Side-chain replacements in a minibinder for a hydrogenase maturation protease

A loop phenylalanine marks this site on a bacterial hydrogenase maturation protease, with acidic side chains and a leucine-bearing helix nearby. The structures and outcomes described here were all computed, and none was measured in an assay.

Target sequence: MTDKIIGIGNAWRGDDGAGAAVAERLREMGIDAEAQDGDGAELMESWKGCDGAIIIDAAVSGAPPGVVHRFDAAESEIPKRFFRYSSHLFGVAEAVETARLLGRLPKRLIVYGIEGANFNLGSPMSPEVEKAVTETAALIKGELDHA

Starting binder, 70 residues: PPPRVLGRLRRESQARVARRTAAYREILELLAAHGSERGPELYPRVVARFPDMLEAARRTERRFEELERQ

Folding the sequences together gives this model.
Amino acid sequence: MTDKIIGIGNAWRGDDGAGAAVAERLREMGIDAEAQDGDGAELMESWKGCDGAIIIDAAVSGAPPGVVHRFDAAESEIPKRFFRYSSHLFGVAEAVETARLLGRLPKRLIVYGIEGANFNLGSPMSPEVEKAVTETAALIKGELDHA
Amino acid sequence: PPPRVLGRLRRESQARVARRTAAYREILELLAAHGSERGPELYPRVVARFPDMLEAARRTERRFEELERQ
């Protein structure tokens, strides 16, 4: 069983680095994970042929910073409004729906959204998001261990 | 960075742009063949990527040209 794990984000813009940070934490735990900028076509190419995929990105939904959202693409459409800051034209939500339409969506696709507070250029990741990065890496390890 | 490293990074960047463009072209063709029922929302978003990618690629090329002059 092969799962593709992709962290989305830009480390130069504060909490927008959350997904890439989760990928780095997973790699430190010996789990194969990569970082990408969140382009929808690249996401689709990356999960092509995989049984499952786990995508991590920053979210902006009005929830408190550090809240971790989990979306299962098999249960519902990925809400675009949660991820509009990372990509506004063709990002994770669009990629999932396009892959679903074309019959190319992995059987298991989970999107984690980490609520961010600060996306300013040059800002460090906020403490709440740093904690959520660690929590999300643990949740993903749990997903893989029980799969 | 040394000129040899800069040249390699430039070629890798160009190759990445080419791969991404080809991926969007494939998605566009598949959506067109699938029909209009689900196309009105997704098709324009894919089409819009091409000018964005071209402009970004041109900016990146100008940055490499500037670095190579130094």

The binder's first helix lay across target Asp39, Ala41 and Met44, its connecting loop met Leu101, and its second helix covered Phe90. Each mutant was made from, and compared with, the best design so far.

The first mutant, p.Arg20Val, replaced a first-helix arginine that formed salt bridges with target Asp37, Asp39 and Glu42. It was predicted to bind better and was kept. Val20 rested against Glu42, while binder Arg16 took up a salt bridge to that glutamate. A compact side chain probably fitted here more easily, leaving charge pairing to its neighbour one turn away.

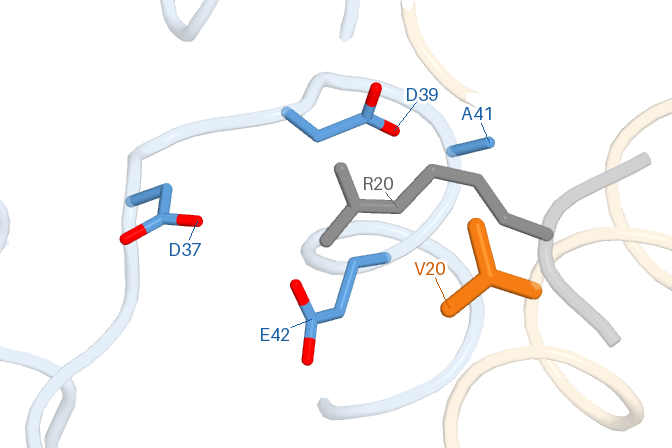
The p.Arg20Val site, with the old side chain gray, the new one orange, and target Asp37, Asp39, Ala41 and Glu42 blue. Each close-up shows one of several predicted models, with close polar atoms joined by dashes; some don't hold up in repeat predictions, and the text doesn't count them.

In the loop, p.His34Leu replaced a histidine that touched target Leu101 and hydrogen-bonded to its backbone. This appeared detrimental to predicted binding. Leucine kept the contact but could not supply the hydrogen bond, which was the likely cost.

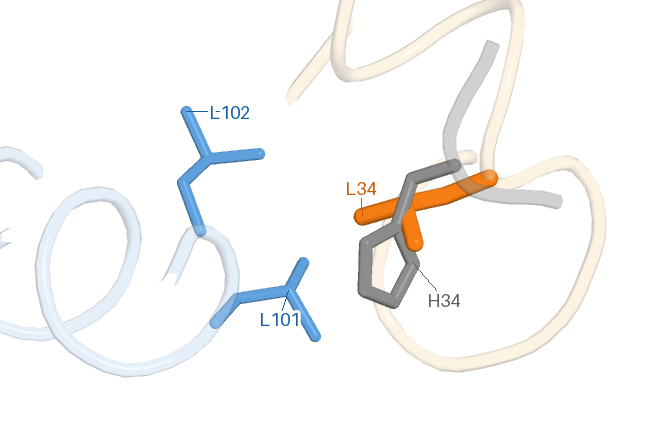
The p.His34Leu replacement beside target Leu101 and Leu102.

The p.Val47Ala replacement shortened a second-helix residue with no lasting target contact. The computed outcome was a gain, and it was carried forward. Ala47 also stayed clear of the target, so the contacts did not explain the result.

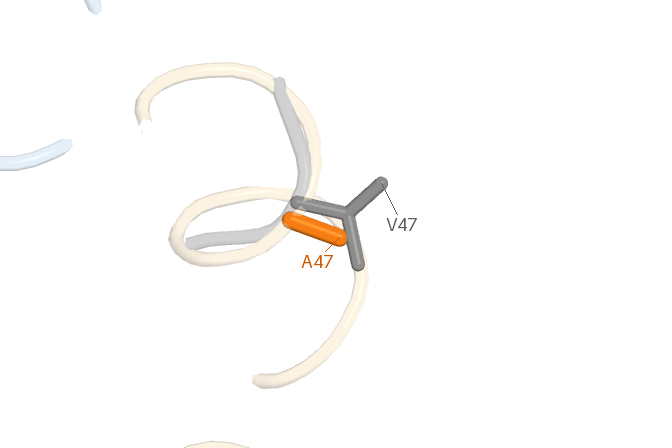
The p.Val47Ala site, with no target residue near enough to draw.

In p.Arg16Lys/p.Val46Met, the arginine had paired with target Glu42 and the valine had leaned on Phe90. Introducing both gave far looser predicted binding. The binder could not be placed reliably. Lysine's shorter reach or methionine's extra length might have been responsible, but the pair did not separate them.

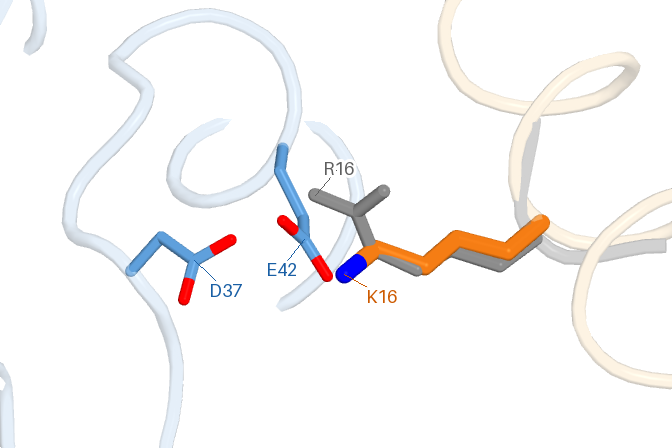
The p.Arg16Lys replacement with target Asp37 and Glu42.

The mutant p.Leu30Ile/p.Asp52Asn altered a first-helix leucine lying against target Leu102 and a second-helix aspartate without a regular partner. It was predicted to be strongly detrimental. Ile30 still met Leu102, but binder Leu31 lost that contact, Glu26 lost its salt bridge to target Lys48, and His34 lost its hydrogen bond. Branching close to the backbone at position 30 may have shifted this end of the helix, though Asn52 could have contributed.

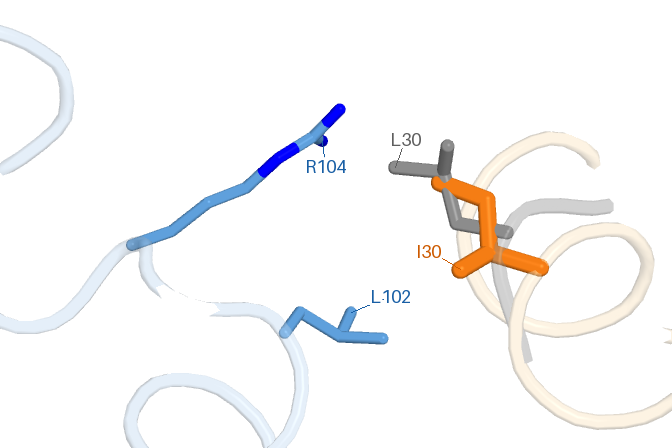
The p.Leu30Ile replacement near target Leu102 and Arg104.

With p.Ala23Lys/p.His34Lys, lysines replaced a first-helix alanine against target Glu45 and the histidine bonded to the Leu101 backbone. This variant was dropped, with far worse predicted binding. No dependable arrangement of the complex emerged. Losing the histidine had already been costly alone, and a long side chain at 23 may have added crowding despite its complementary charge.

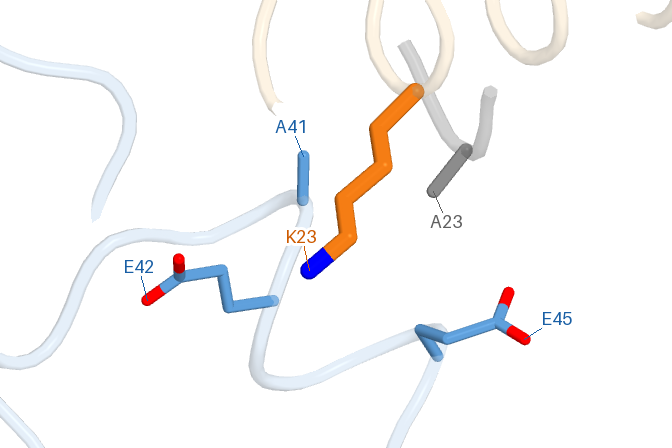
The p.Ala23Lys replacement with target Ala41, Glu42 and Glu45.

Next, p.Val20Arg/p.Leu42Tyr restored arginine where valine touched target Glu42 and enlarged a second-helix leucine that touched Thr98. The combination appeared highly detrimental to modelled binding. The binder's position was uncertain. Arg20 was the natural suspect, given the first mutant, although the tyrosine could have shared the blame.

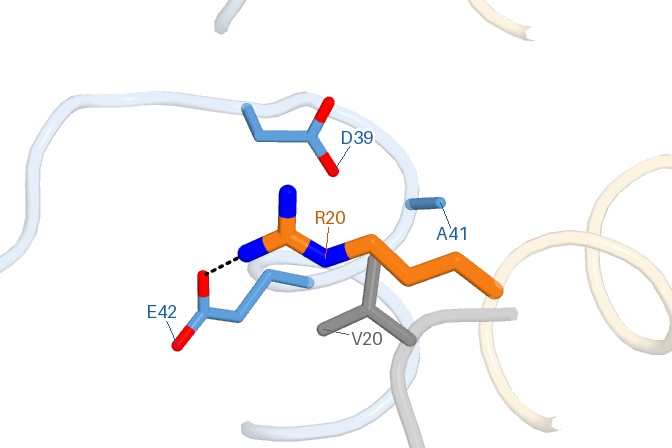
The p.Val20Arg replacement with target Asp39, Ala41 and Glu42.

The mutant p.Arg16Gln/p.Arg49Gly removed two arginines, the first paired with target Glu42, the second paired with Asp39 and lying on Phe90. The predicted outcome was a large loss. There was no trustworthy complex to inspect, but giving up both positive charges plausibly weakened attraction to this acidic patch.

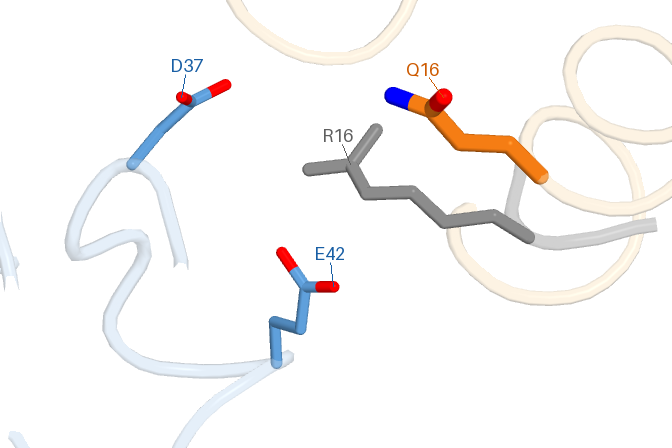
The p.Arg16Gln replacement laid onto the earlier design's pose, with target Asp37 and Glu42.

In the first helix, p.Tyr24Trp replaced a tyrosine that hydrogen-bonded to target Asp39 and nestled against Ala41 and Phe90. With tryptophan, computed binding became much looser. The new ring kept those interactions, and binder Arg16 gained a salt bridge to target Asp37, but binder Arg49 lost its bridge to Asp39 and Leu42 left target Thr98. The larger ring probably changed how both helices were seated.

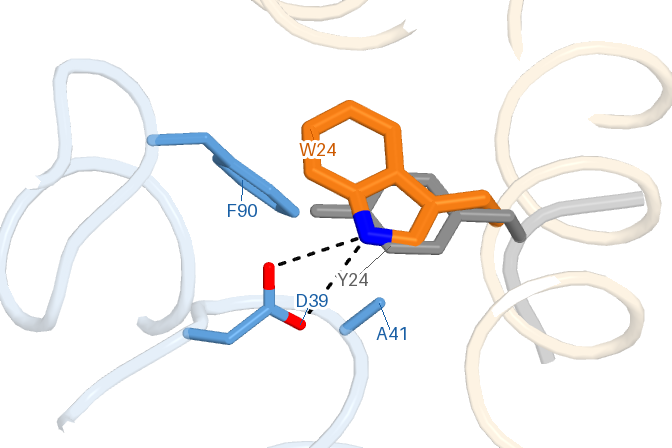
The p.Tyr24Trp replacement among target Asp39, Ala41 and Phe90.

The pair p.Val20Ile/p.Arg49Gly changed the valine on target Glu42 and the arginine spanning Asp39 and Phe90. It was predicted to be about neutral and was not kept. Ile20 held the Glu42 contact and Gly49 only grazed the target, while binder Ala48 reached Leu89 and Arg16 paired with Asp37. Arg49 thus seemed dispensable, pointing to Gln16 as the likelier problem in p.Arg16Gln/p.Arg49Gly.

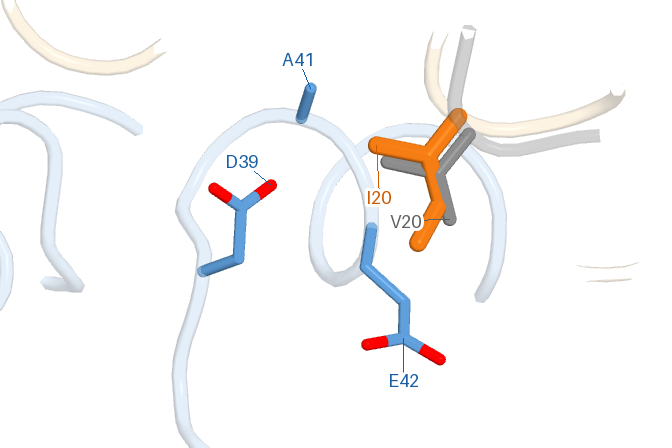
The p.Val20Ile replacement with target Asp39, Ala41 and Glu42.

The p.Met53Gln replacement changed a second-helix methionine that just brushed target Asp39. The variant was predicted to bind far worse and was discarded. Gln53 sat more firmly against Asp39, but binder Arg16 and Val20 lost their packing against Glu42. Methionine may have supported the neighbouring helix in a way that a polar amide could not.

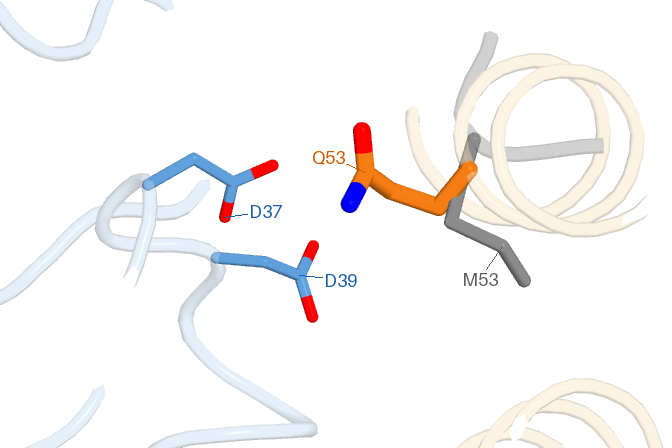
The p.Met53Gln replacement near target Asp37 and Asp39.

In p.Arg49Pro/p.Met53Leu, that methionine changed along with the arginine contacting target Asp39 and Phe90. The pair appeared detrimental to computed binding. Pro49 touched Phe90 without the salt bridge, and Leu53 made no persistent target contact. Proline may have strained the helix, or leucine may have filled methionine's space poorly.

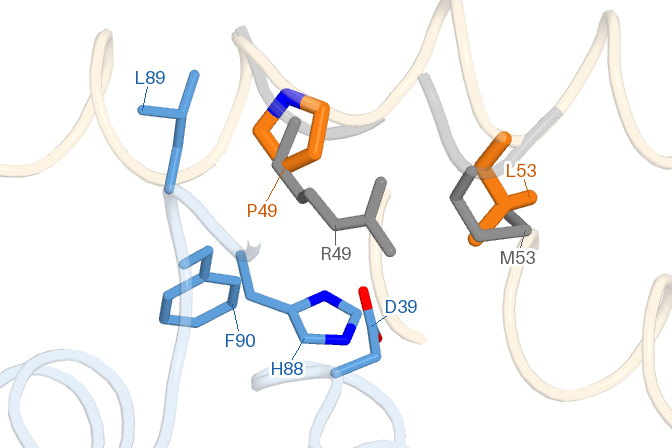
The p.Arg49Pro/p.Met53Leu replacements with target Asp39, His88, Leu89 and Phe90.

The mutant p.Arg45Ile/p.Asp52Gln replaced the unpartnered aspartate and a second-helix arginine that paired with target Glu94 but sat near the like charge of Lys80. Against the best design so far, the predicted outcome was a gain, and both replacements stayed. Ile45 settled onto Phe90, and Gln52 lightly touched Leu89. Trading mixed electrostatics for a hydrophobic contact probably helped, although neither replacement was tested alone.

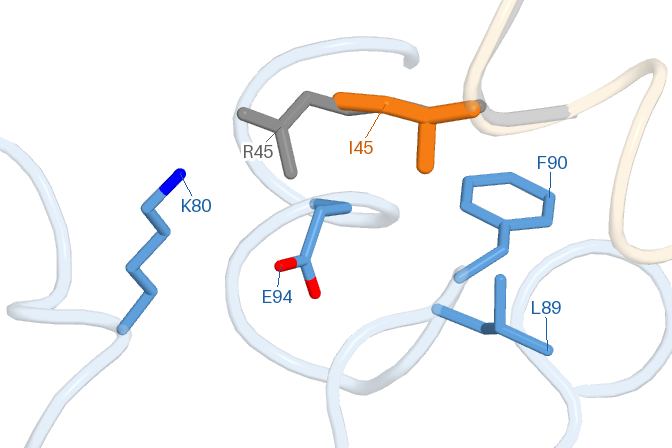
The p.Arg45Ile replacement with target Lys80, Leu89, Phe90 and Glu94.

With p.Arg16Tyr/p.Ala23Phe, aromatic residues replaced the arginine paired with target Glu42 and the alanine against Glu45. Introducing them made predicted binding far looser. The complex had no well-defined geometry. Tyrosine could not reproduce the salt bridge, and phenylalanine may have been too large at 23; either could account for the loss.

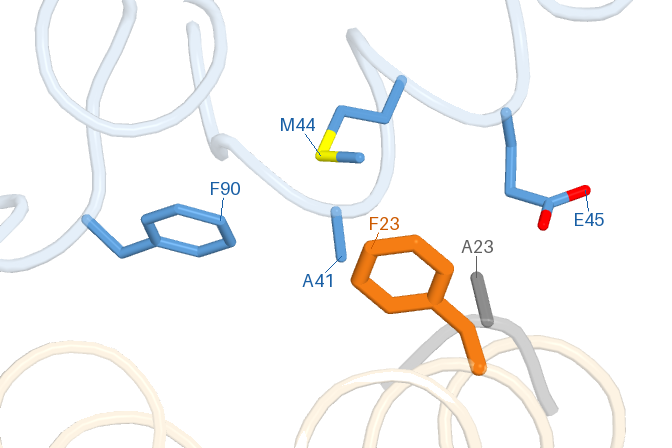
The p.Ala23Phe replacement with target Ala41, Met44, Glu45 and Phe90.

The pair p.Leu42Tyr/p.Val46Ala changed the leucine then touching target Thr98 and Leu101 and the valine on Phe90. It was predicted to be roughly neutral and was set aside. Tyr42 hydrogen-bonded to target Lys80 and lay along Glu94 and Glu97, while Ala46 still reached Phe90. One set of contacts seemed to substitute for another, perhaps with alanine making room for the ring.

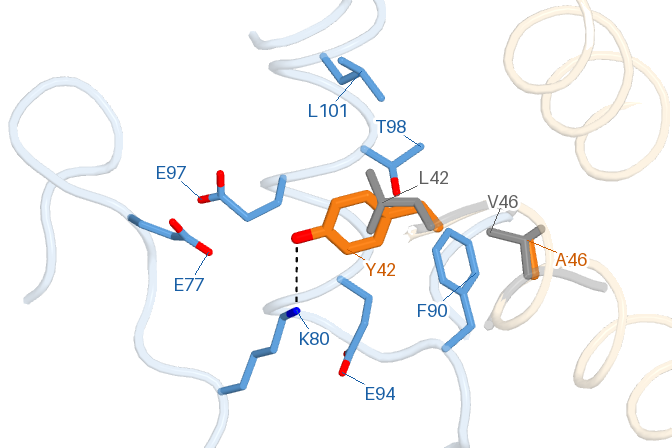
The p.Leu42Tyr/p.Val46Ala replacements with target Lys80, Phe90, Glu94, Glu97, Thr98 and Leu101.

In p.Gly39Ala/p.Arg49Gly, the glycine at the start of the second helix had skimmed target Leu101, and the arginine had engaged Asp39 and Phe90. This variant was predicted to bind better and was kept. Both new residues made only glancing contacts, but binder Val20 reached target Ala41, Ala48 met Leu89, and Gln52 hydrogen-bonded to the Ser87 backbone. Alanine may have steadied the helix while removing arginine let it approach the target loop; their shares remained unresolved.

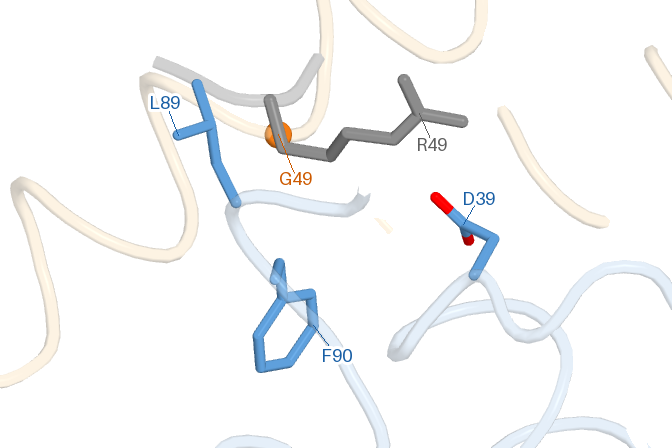
The p.Arg49Gly replacement with target Asp39, Leu89 and Phe90.

That mutant was the best overall, carrying p.Arg20Val/p.Gly39Ala/p.Arg45Ile/p.Val47Ala/p.Arg49Gly/p.Asp52Gln. Its interface was modelled with confidence, and its predicted binding was far better than the starting design's.

Final sequence: PPPRVLGRLRRESQARVARVTAAYREILELLAAHGSERAPELYPIVAAGFPQMLEAARRTERRFEELERQ

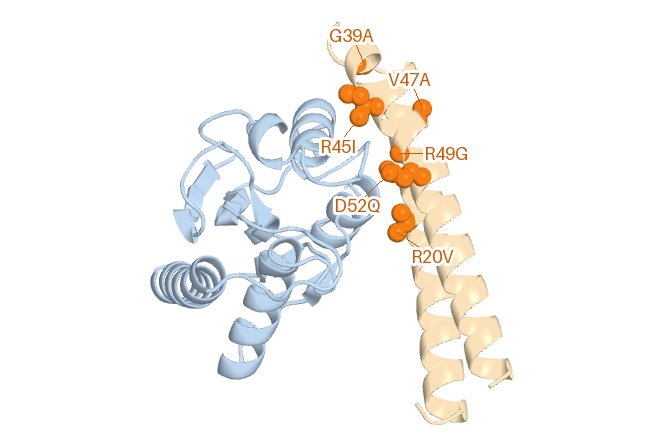
The final complex, with the target pale blue, the binder pale orange and side chains that differ from the start as orange spheres.

The predictions favored a first helix with arginine at 16 for target Glu42, a compact hydrophobic residue at 20, and tyrosine at 24 spanning target Asp39, Ala41 and Phe90. Binder Leu30 and Leu31 covered target Leu102, and His34 supplied a hydrogen bond to the Leu101 backbone. Binder Glu26, Ile27 and Arg38 also made contacts but were never varied. On the second helix, the favored design offered hydrophobic side chains at 45 and 46 to target Phe90, glutamine at 52 to the backbone of that loop, and methionine at 53 beside Asp39, with small residues at 39, 47 and 49.

Taken singly, arginine at 20, tryptophan at 24, leucine at 34 and glutamine at 53 were disfavored. Paired replacements argued more tentatively against losing Arg16, adding bulk at 23, or placing isoleucine at 30 or proline at 49. Acidic as this site was, the predictions favored close hydrophobic fit and selected polar contacts over placing an arginine opposite every carboxylate.